# Fitting a nanobody to the helices of a DUF1465 protein

How can three antibody loops hold a mostly helical surface that mixes leucine, methionine and alanine with polar and charged side chains? Burying the nonpolar groups takes a close fit, while polar groups that lose their water need new partners. The target is a DUF1465 family protein from Erythrobacteraceae, possibly a single domain of it.

Target sequence: MIASTAISQQIVEELYAEALLLADEARTAFDLSDAQDPVLEANEVRIAMSIEGLRTTTRVMNSLAWLLNQRAYFSGELSHEQLKKHGTLGEERPSDPRNMARLPLKVRSLIRDTERLHGRVARLDREQRSRDAANDDPVGSLQGRIADAFGAA

Starting nanobody (VHH): QVQLVESGGGLVQAGDSLTLSCAASGRTLSLISMGWFRQHPGKEREFVASIFLVLGFTYYADSVKGRFTISRDDVKNMVYLQMNSLKPEDTAVYYCAAQFGFGPEMTEDEVDYWGQGTQVTVSS

This is the structural model for those sequences.
Amino acid sequence: MIASTAISQQIVEELYAEALLLADEARTAFDLSDAQDPVLEANEVRIAMSIEGLRTTTRVMNSLAWLLNQRAYFSGELSHEQLKKHGTLGEERPSDPRNMARLPLKVRSLIRDTERLHGRVARLDREQRSRDAANDDPVGSLQGRIADAFGAA
Amino acid sequence: QVQLVESGGGLVQAGDSLTLSCAASGRTLSLISMGWFRQHPGKEREFVASIFLVLGFTYYADSVKGRFTISRDDVKNMVYLQMNSLKPEDTAVYYCAAQFGFGPEMTEDEVDYWGQGTQVTVSS
């Protein structure tokens, strides 16, 4: 009878499966950083690999952690209040175009795939946070957004 | 609720090895990361090592890389810190930490559960 307005469990499971694949690809691509590929031995390439490797790994792991918390909520392991408190998507740093230009095509493609994954998760996270804010204090939430738009100036 | 219990601390000599253990109990299936912090006398707690529980990714503070290894046993709900080539500057109270979130290095603000701590003393 009551239609769910919560995040779709099926969408979360699909993103989780993708996140696991990308995490494994990232581990392979960046855990072998002293690799046999001659391009990766250049100093500028090693630096770009190191910086983007950390960013990419963090991006995927933040997405995975968020998805795991949603899955834990669906299974009853986390309460709604625990999810609101602990299930916020971690900050990530976008790839730097100057570093990307130094990386092999396969590595760049992987990095962009992780950014697309994070973007989809971030959209779900924003929708969740907007619903939680409106549900907690619908009048105060509207007044706060109005105040931020005018008062922060 | 999650409870964390450390063990394995003690007095050792410089160059020795020591393994710390952390037993997690309670509703542990939703934990994302576990790790270790340490607190030197008169200092704030500092990050030592962490492990992302789903895929086993590990992260280390620069001061311990190559000497310390974090690992886990999923069956026993245990996380270990193998400390090799111990130095007097490793003397500290070591705390097990667990959280629902992730970061390459854990921060105190993000930790959801702490153990009581175990003393490690490395004599010169």

Numbering runs sequentially along each chain, not by an antibody scheme. All structures and binding effects here are computed, not measured. Each candidate changes the working design, meaning the best so far, and is compared with it.

## 1. S30W

Problem: Binder S30, in CDR1, rests against target L78. What does S30W do?

Solution: The candidate is expected to be a stronger binder, and becomes the working design. W30 lies against target R71, A72 and E77, while binder D112 gains packing on target H86. The broad indole probably covers surface that serine cannot reach.

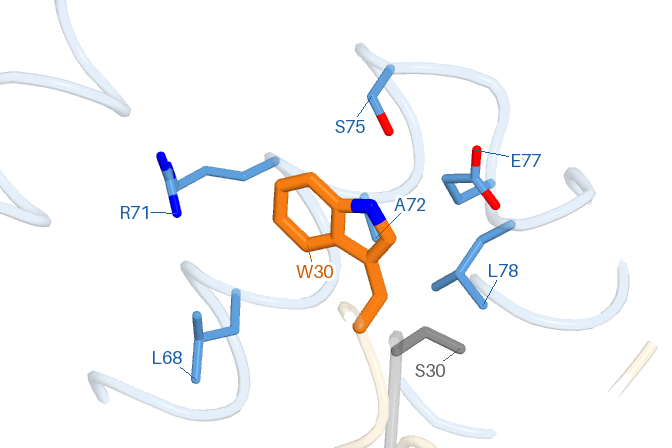
S30W near target R71, A72, E77 and L78, with the old side chain gray, the new one orange and target residues blue. Here and below, any dashes link polar atoms that lie close in one sampled model; a bond that most other predictions lack is treated as absent in the text.

## 2. I32L

Problem: Binder I32, in CDR1, packs on target A65 and L68. How does its isomer fare in I32L?

Solution: It ranks far worse and is set aside. No reliable bound arrangement emerges. Since size and polarity hardly change, the position of the branch may matter: isoleucine forks closer to the backbone.

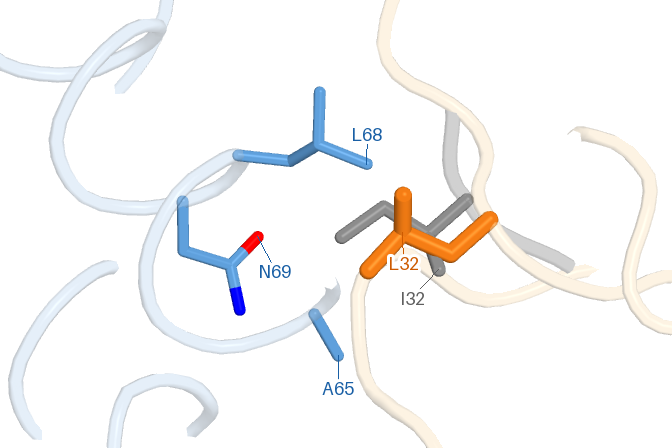
I32L beside target A65, L68 and N69.

## 3. R27Y

Problem: In CDR1, binder R27 forms a salt bridge with target E77. What follows from R27Y?

Solution: The change is predicted to diminish binding sharply, so arginine stays. The model cannot place the nanobody with confidence. Tyrosine has no positive charge to offer the glutamate, a plausible cause.

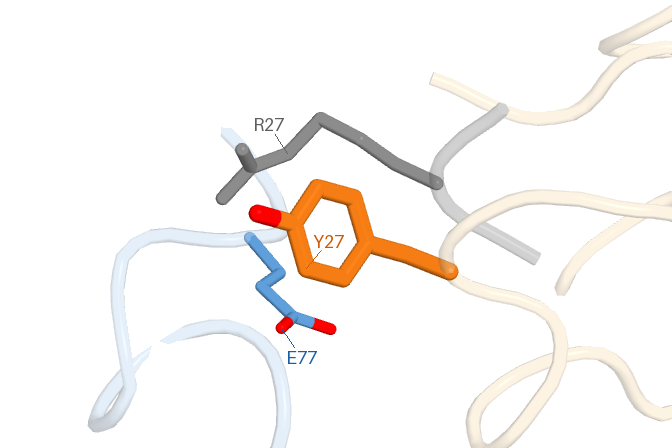
Binder change R27Y beside target E77.

## 4. F57L and G101L

Problem: Binder F57, in CDR2, touches target R27, T57 and M61. The backbone of G101, in CDR3, hydrogen-bonds to target H86. What happens with F57L and G101L together?

Solution: The pair is predicted to be severely damaging and is dropped. Its placement on the target is uncertain. Losing a ring or crowding the glycine site could be responsible, and this candidate cannot separate them.

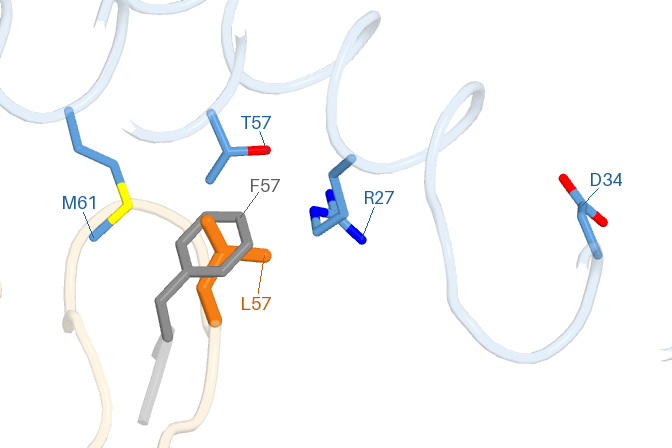
F57L with target R27, T57 and M61.

## 5. D112Y

Problem: Binder D112, in CDR3, makes a salt bridge with target K85 and both hydrogen-bonds to and packs on H86. How does D112Y compare?

Solution: A weaker binder is expected, so aspartate remains. Y112 touches target L78, Q82 and H86, but the polar bonds disappear and the nanobody shifts. Binder R27 gains packing on target E77, while F57 leaves target R27 and F100 leaves H86. Extra packing apparently cannot replace the carboxylate's interactions.

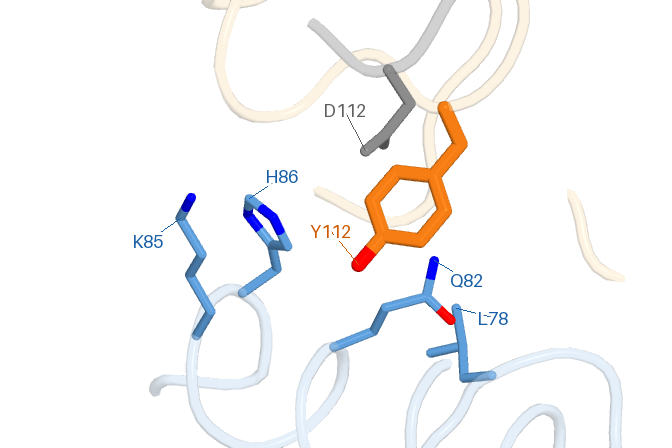
D112Y among target L78, Q82, K85 and H86.

## 6. F52W

Problem: Binder F52, in CDR2, sits on target M61 and L64. What is the effect of the larger ring in F52W?

Solution: By the model, this candidate is much less likely to bind, and it is discarded. No trustworthy complex results. The indole may not fit a space that suits a phenyl ring.

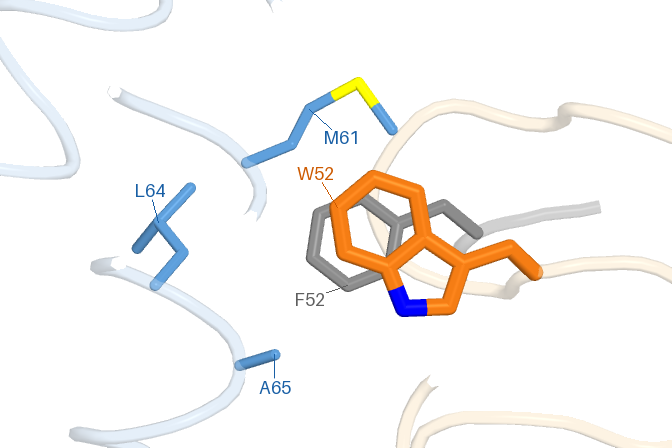
F52W beside target M61, L64 and A65.

## 7. L55M and G103S

Problem: Binder L55, in CDR2, touches target A23, while G103, in CDR3, has no lasting target contact. What do L55M and G103S do?

Solution: Together they are predicted to boost binding, and both join the working design. M55 packs on target A23 and D24, and its backbone hydrogen-bonds to target R27. S103 still has no steady partner. Methionine's flexible reach is a plausible explanation, although neither change is tested alone.

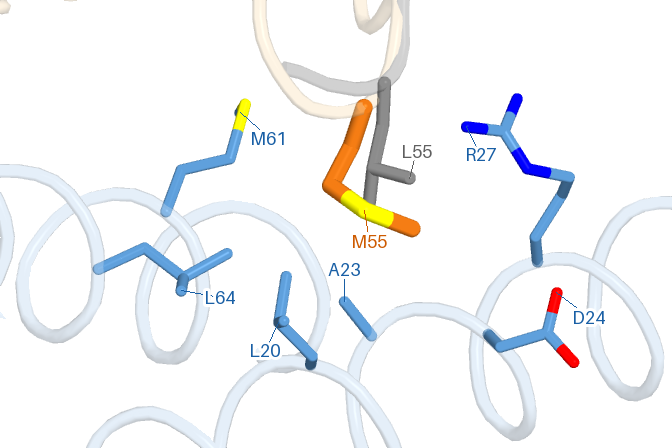
L55M near target L20, A23, D24 and R27.

## 8. F57I

Problem: Binder F57 lies against target R27, T57 and M61. What happens when F57I removes the ring?

Solution: The change is predicted to be tolerated, ranking about the same, and is not adopted. I57 keeps target T57 and M61 but loses R27. Elsewhere, binder R27, W30 and M55 gain packing on target E77, S75 and L64, respectively, while V54, M55 and F102 lose it on L68, D24 and N62. Gains and losses may balance, and an aromatic ring appears dispensable here.

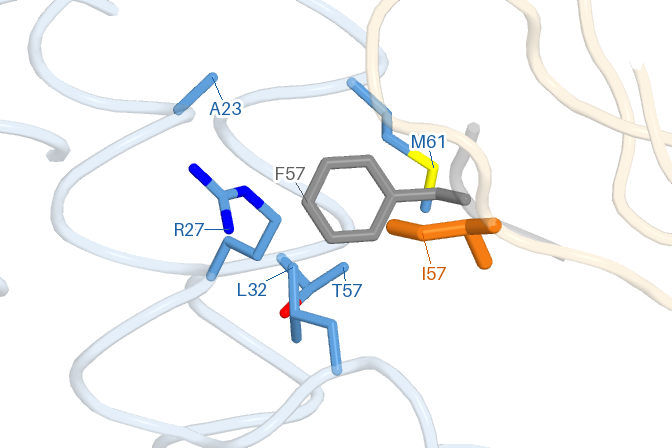
F57I beside target R27, T57 and M61.

## 9. G101Q

Problem: Binder G101 now only grazes target N69. What does adding a polar side chain through G101Q do?

Solution: The candidate ranks far worse, and glycine stays. Q101 does hydrogen-bond to the backbone of target T88, so the contacts do not explain the decline. The loop may need glycine's small size or flexibility, which would also fit candidate 4.

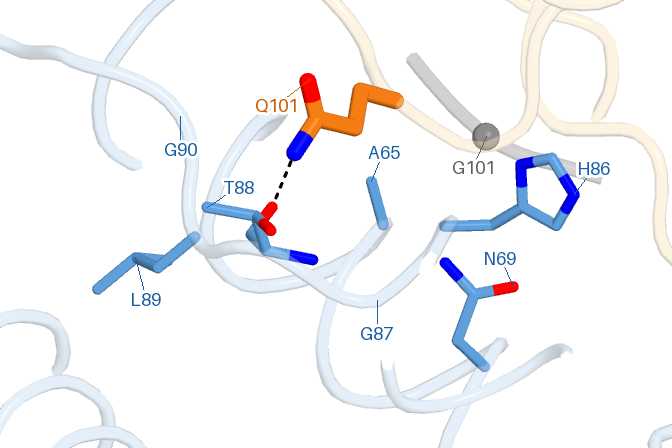
G101Q near target N69, H86 and T88.

## 10. I32V and F57G

Problem: Binder I32 touches target A65 and L68, and F57 touches target R27, T57 and M61. How does trimming both, with I32V and F57G, turn out?

Solution: The pair is predicted to diminish binding and is not kept. V32 retains both partners, but G57 merely brushes M61. Binder W30 gains target S75 and G101 gains a backbone hydrogen bond to H86, while V54 loses L68 and M55 loses D24 and its bond to target R27. Lost packing at binder position 57 is a likely contributor, though valine may share the cost.

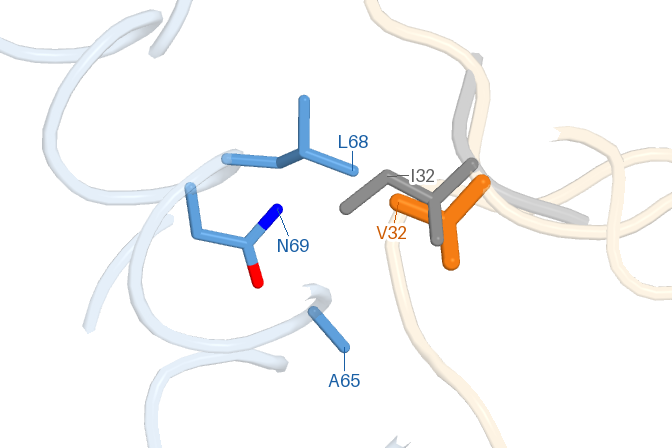
I32V beside target A65, L68 and N69.

## 11. F52Q

Problem: Binder F52 now contacts target M61, L64, A65 and L68. How does F52Q fare?

Solution: A much weaker binder is expected, so phenylalanine remains. The prediction settles on no dependable complex. A polar amide is probably a poor substitute for a ring among these nonpolar side chains.

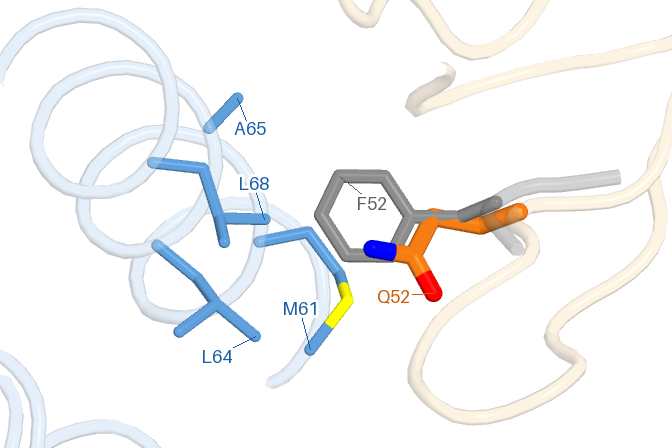
F52Q with target M61, L64, A65 and L68.

## 12. F52Y and G101D

Problem: Binder F52 covers target M61, L64, A65 and L68, and G101 lightly touches N69. What results from F52Y with G101D?

Solution: This combination ranks far worse and is dropped. Its bound position is unresolved. A hydroxyl on the nonpolar patch or a charged side chain at the glycine site could each be costly, and their effects cannot be separated.

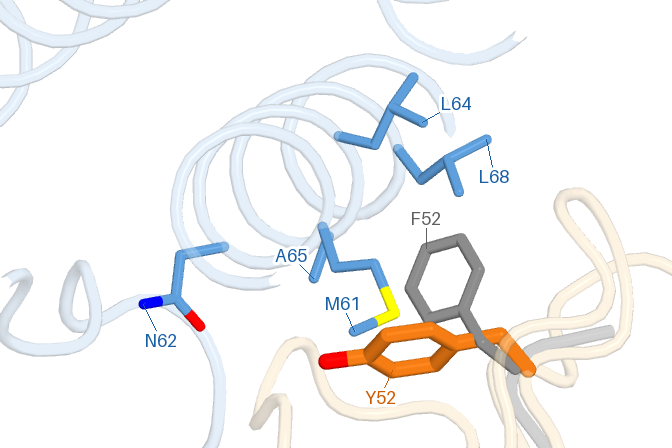
F52Y laid onto the earlier design's pose, near target M61, L64, A65 and L68.

## 13. Y59W and F100Y

Problem: Binder Y59, in CDR2, has no consistent target contact. F100, in CDR3, packs on target L78 and H86 and hydrogen-bonds through its backbone to N69. What do Y59W and F100Y do?

Solution: The pair is predicted to be advantageous, and both enter the working design. W59 just reaches target L54 and T57, while Y100 preserves phenylalanine's contacts. Slightly wider coverage may help, but the contacts neither clearly explain the gain nor assign it to one change.

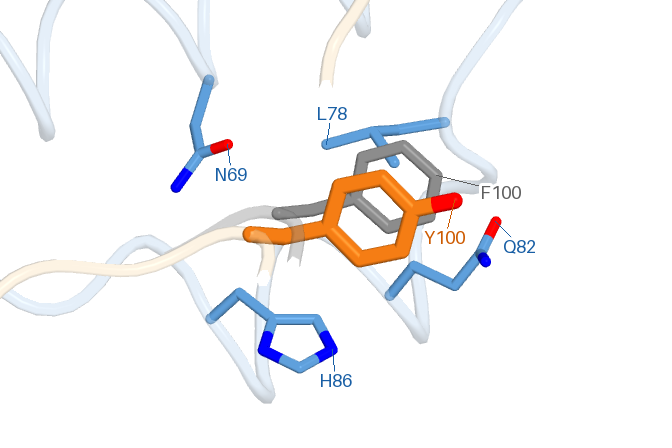
F100Y among target N69, L78, Q82 and H86.

## 14. F52L and F57W

Problem: Binder F52 rests on target M61, L64, A65 and L68, and F57 on target A23, R27, T57 and M61. What follows from shrinking one and enlarging the other, with F52L and F57W?

Solution: The candidate is far less likely to bind, by the model, and is set aside. No convincing placement is found. Earlier results make F52L a suspect, but the bulk of W57 could also interfere.

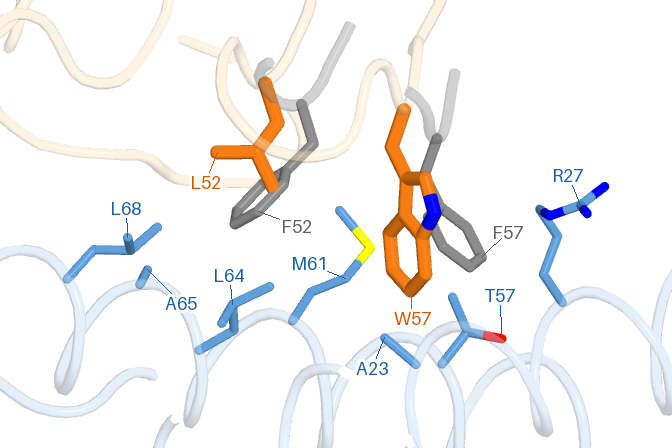
F52L and F57W near target A23, R27, T57, M61, L64, A65 and L68.

## 15. V54P and E108A

Problem: Binder V54, in CDR2, touches target L68, while E108, in CDR3, has no regular target partner. How do V54P and E108A compare?

Solution: They rank worse, and neither is kept. P54 reaches target L64 and L68, and A108 makes no steady contact. However, binder F52 loses target A65 and L68, and M55 loses D24. Proline may distort CDR2 at its neighbors' expense, although an effect of E108A cannot be excluded.

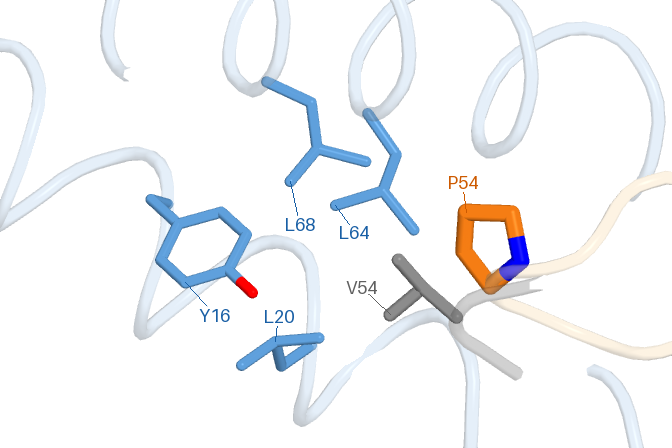
V54P near target Y16, L20, L64 and L68.

## 16. W30Y and D112W

Problem: Binder W30 lies on target R71, A72 and E77, and D112 hydrogen-bonds to target H86. What happens with W30Y and D112W?

Solution: Binding is predicted to diminish greatly, so both are discarded. Y30 touches target A72, S75 and E77 but not R71. W112 packs on H86 without the hydrogen bond, and binder F52 loses target A65. Removing aspartate may hurt, as in candidate 5, and the smaller ring at binder position 30 may add to the loss.

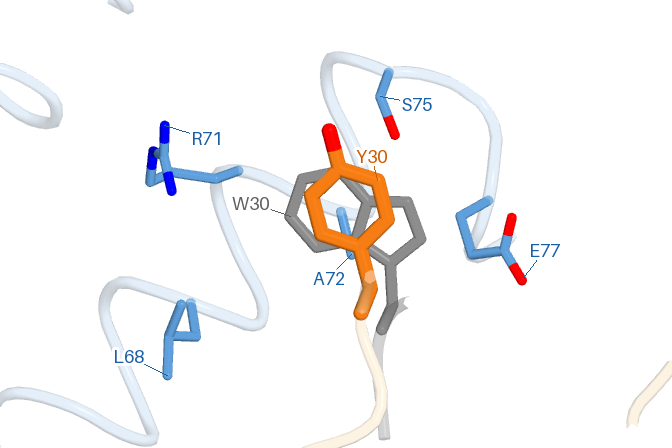
W30Y beside target R71, A72, S75 and E77.

## 17. F52I

Problem: Binder F52 spans target M61, L64, A65 and L68. How does another nonpolar residue fare in F52I?

Solution: The change is predicted to be highly damaging and is not adopted. The model gives no reliable arrangement. With tryptophan and glutamine also faring badly, this suggests that the patch needs the phenyl ring's size and flat shape as well as its nonpolar character.

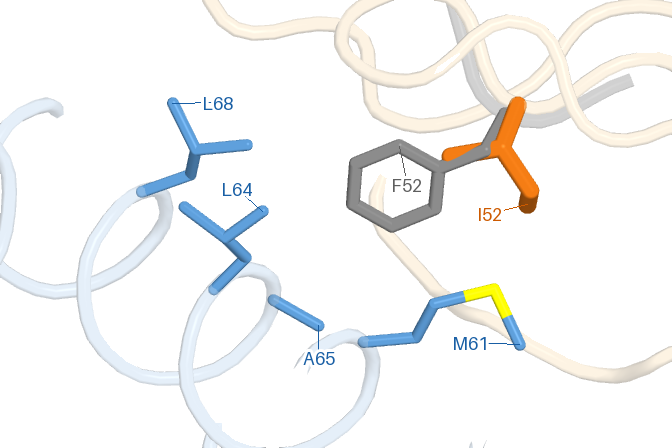
F52I with target M61, L64, A65 and L68.

## 18. I32V and F102H

Problem: Binder I32 contacts target A65 and L68, while F102, in CDR3, packs on target M61 and N62. What do I32V and F102H do?

Solution: The candidate is expected to be a far weaker binder, leaving the working design unchanged. V32 keeps its partners, H102 touches M61 and A65, and the nanobody shifts. Binder V54 loses target L68, and M55 loses D24 and its bond to target R27. Polar histidine may suit M61 poorly, but the same CDR2 losses accompany I32V in candidate 10, so valine is also a suspect.

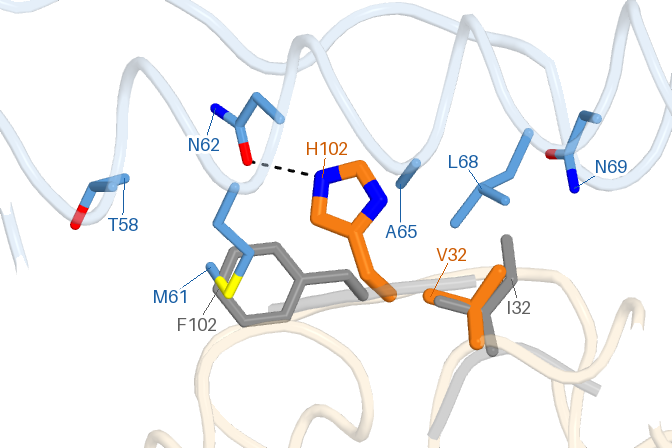
F102H and I32V near target M61, N62, A65 and L68.

## What this target wants from a binder

The overall best is candidate 13, carrying S30W, L55M, Y59W, F100Y and G103S. It ranks far better than the start, and its interface is predicted with confidence.

Final sequence: QVQLVESGGGLVQAGDSLTLSCAASGRTLWLISMGWFRQHPGKEREFVASIFLVMGFTWYADSVKGRFTISRDDVKNMVYLQMNSLKPEDTAVYYCAAQYGFSPEMTEDEVDYWGQGTQVTVSS

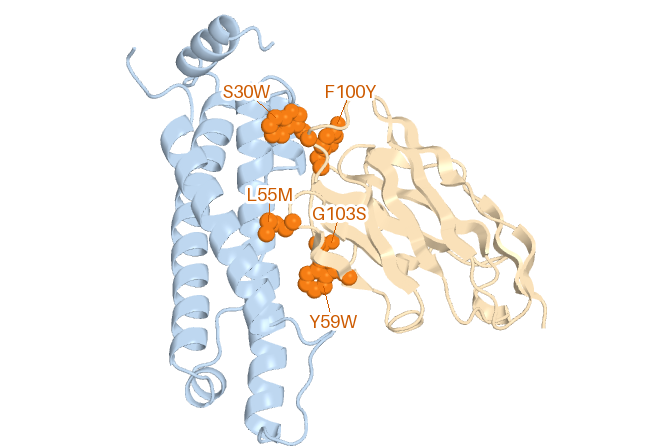
The final complex, with the target pale blue, the binder pale orange and side chains that differ from the start as orange spheres.

The predictions favor a closely fitted nonpolar center over target M61, L64, A65 and L68, built from binder F52, I32, V54 and F102. Phenylalanine at 52 is the clearest preference. Binder position 57 appears to need hydrophobic bulk, with phenylalanine or isoleucine serving, and P104 adds packing on target T58.

Around that center, the favored binder has a broad tryptophan at 30 against target R71, A72 and E77, and a flexible methionine at 55 along target L20, A23 and D24. An aromatic residue at 100 lies on target L78 and H86. The support for M55 and Y100 comes only from paired changes.

The predictions also favor keeping binder R27 for its salt bridge to target E77, D112 for its hydrogen bond to H86, and glycine at 101. They argue against trading those charged residues for rings, adding a side chain at 101, or reshaping positions 32 and 52, even with chemically similar residues.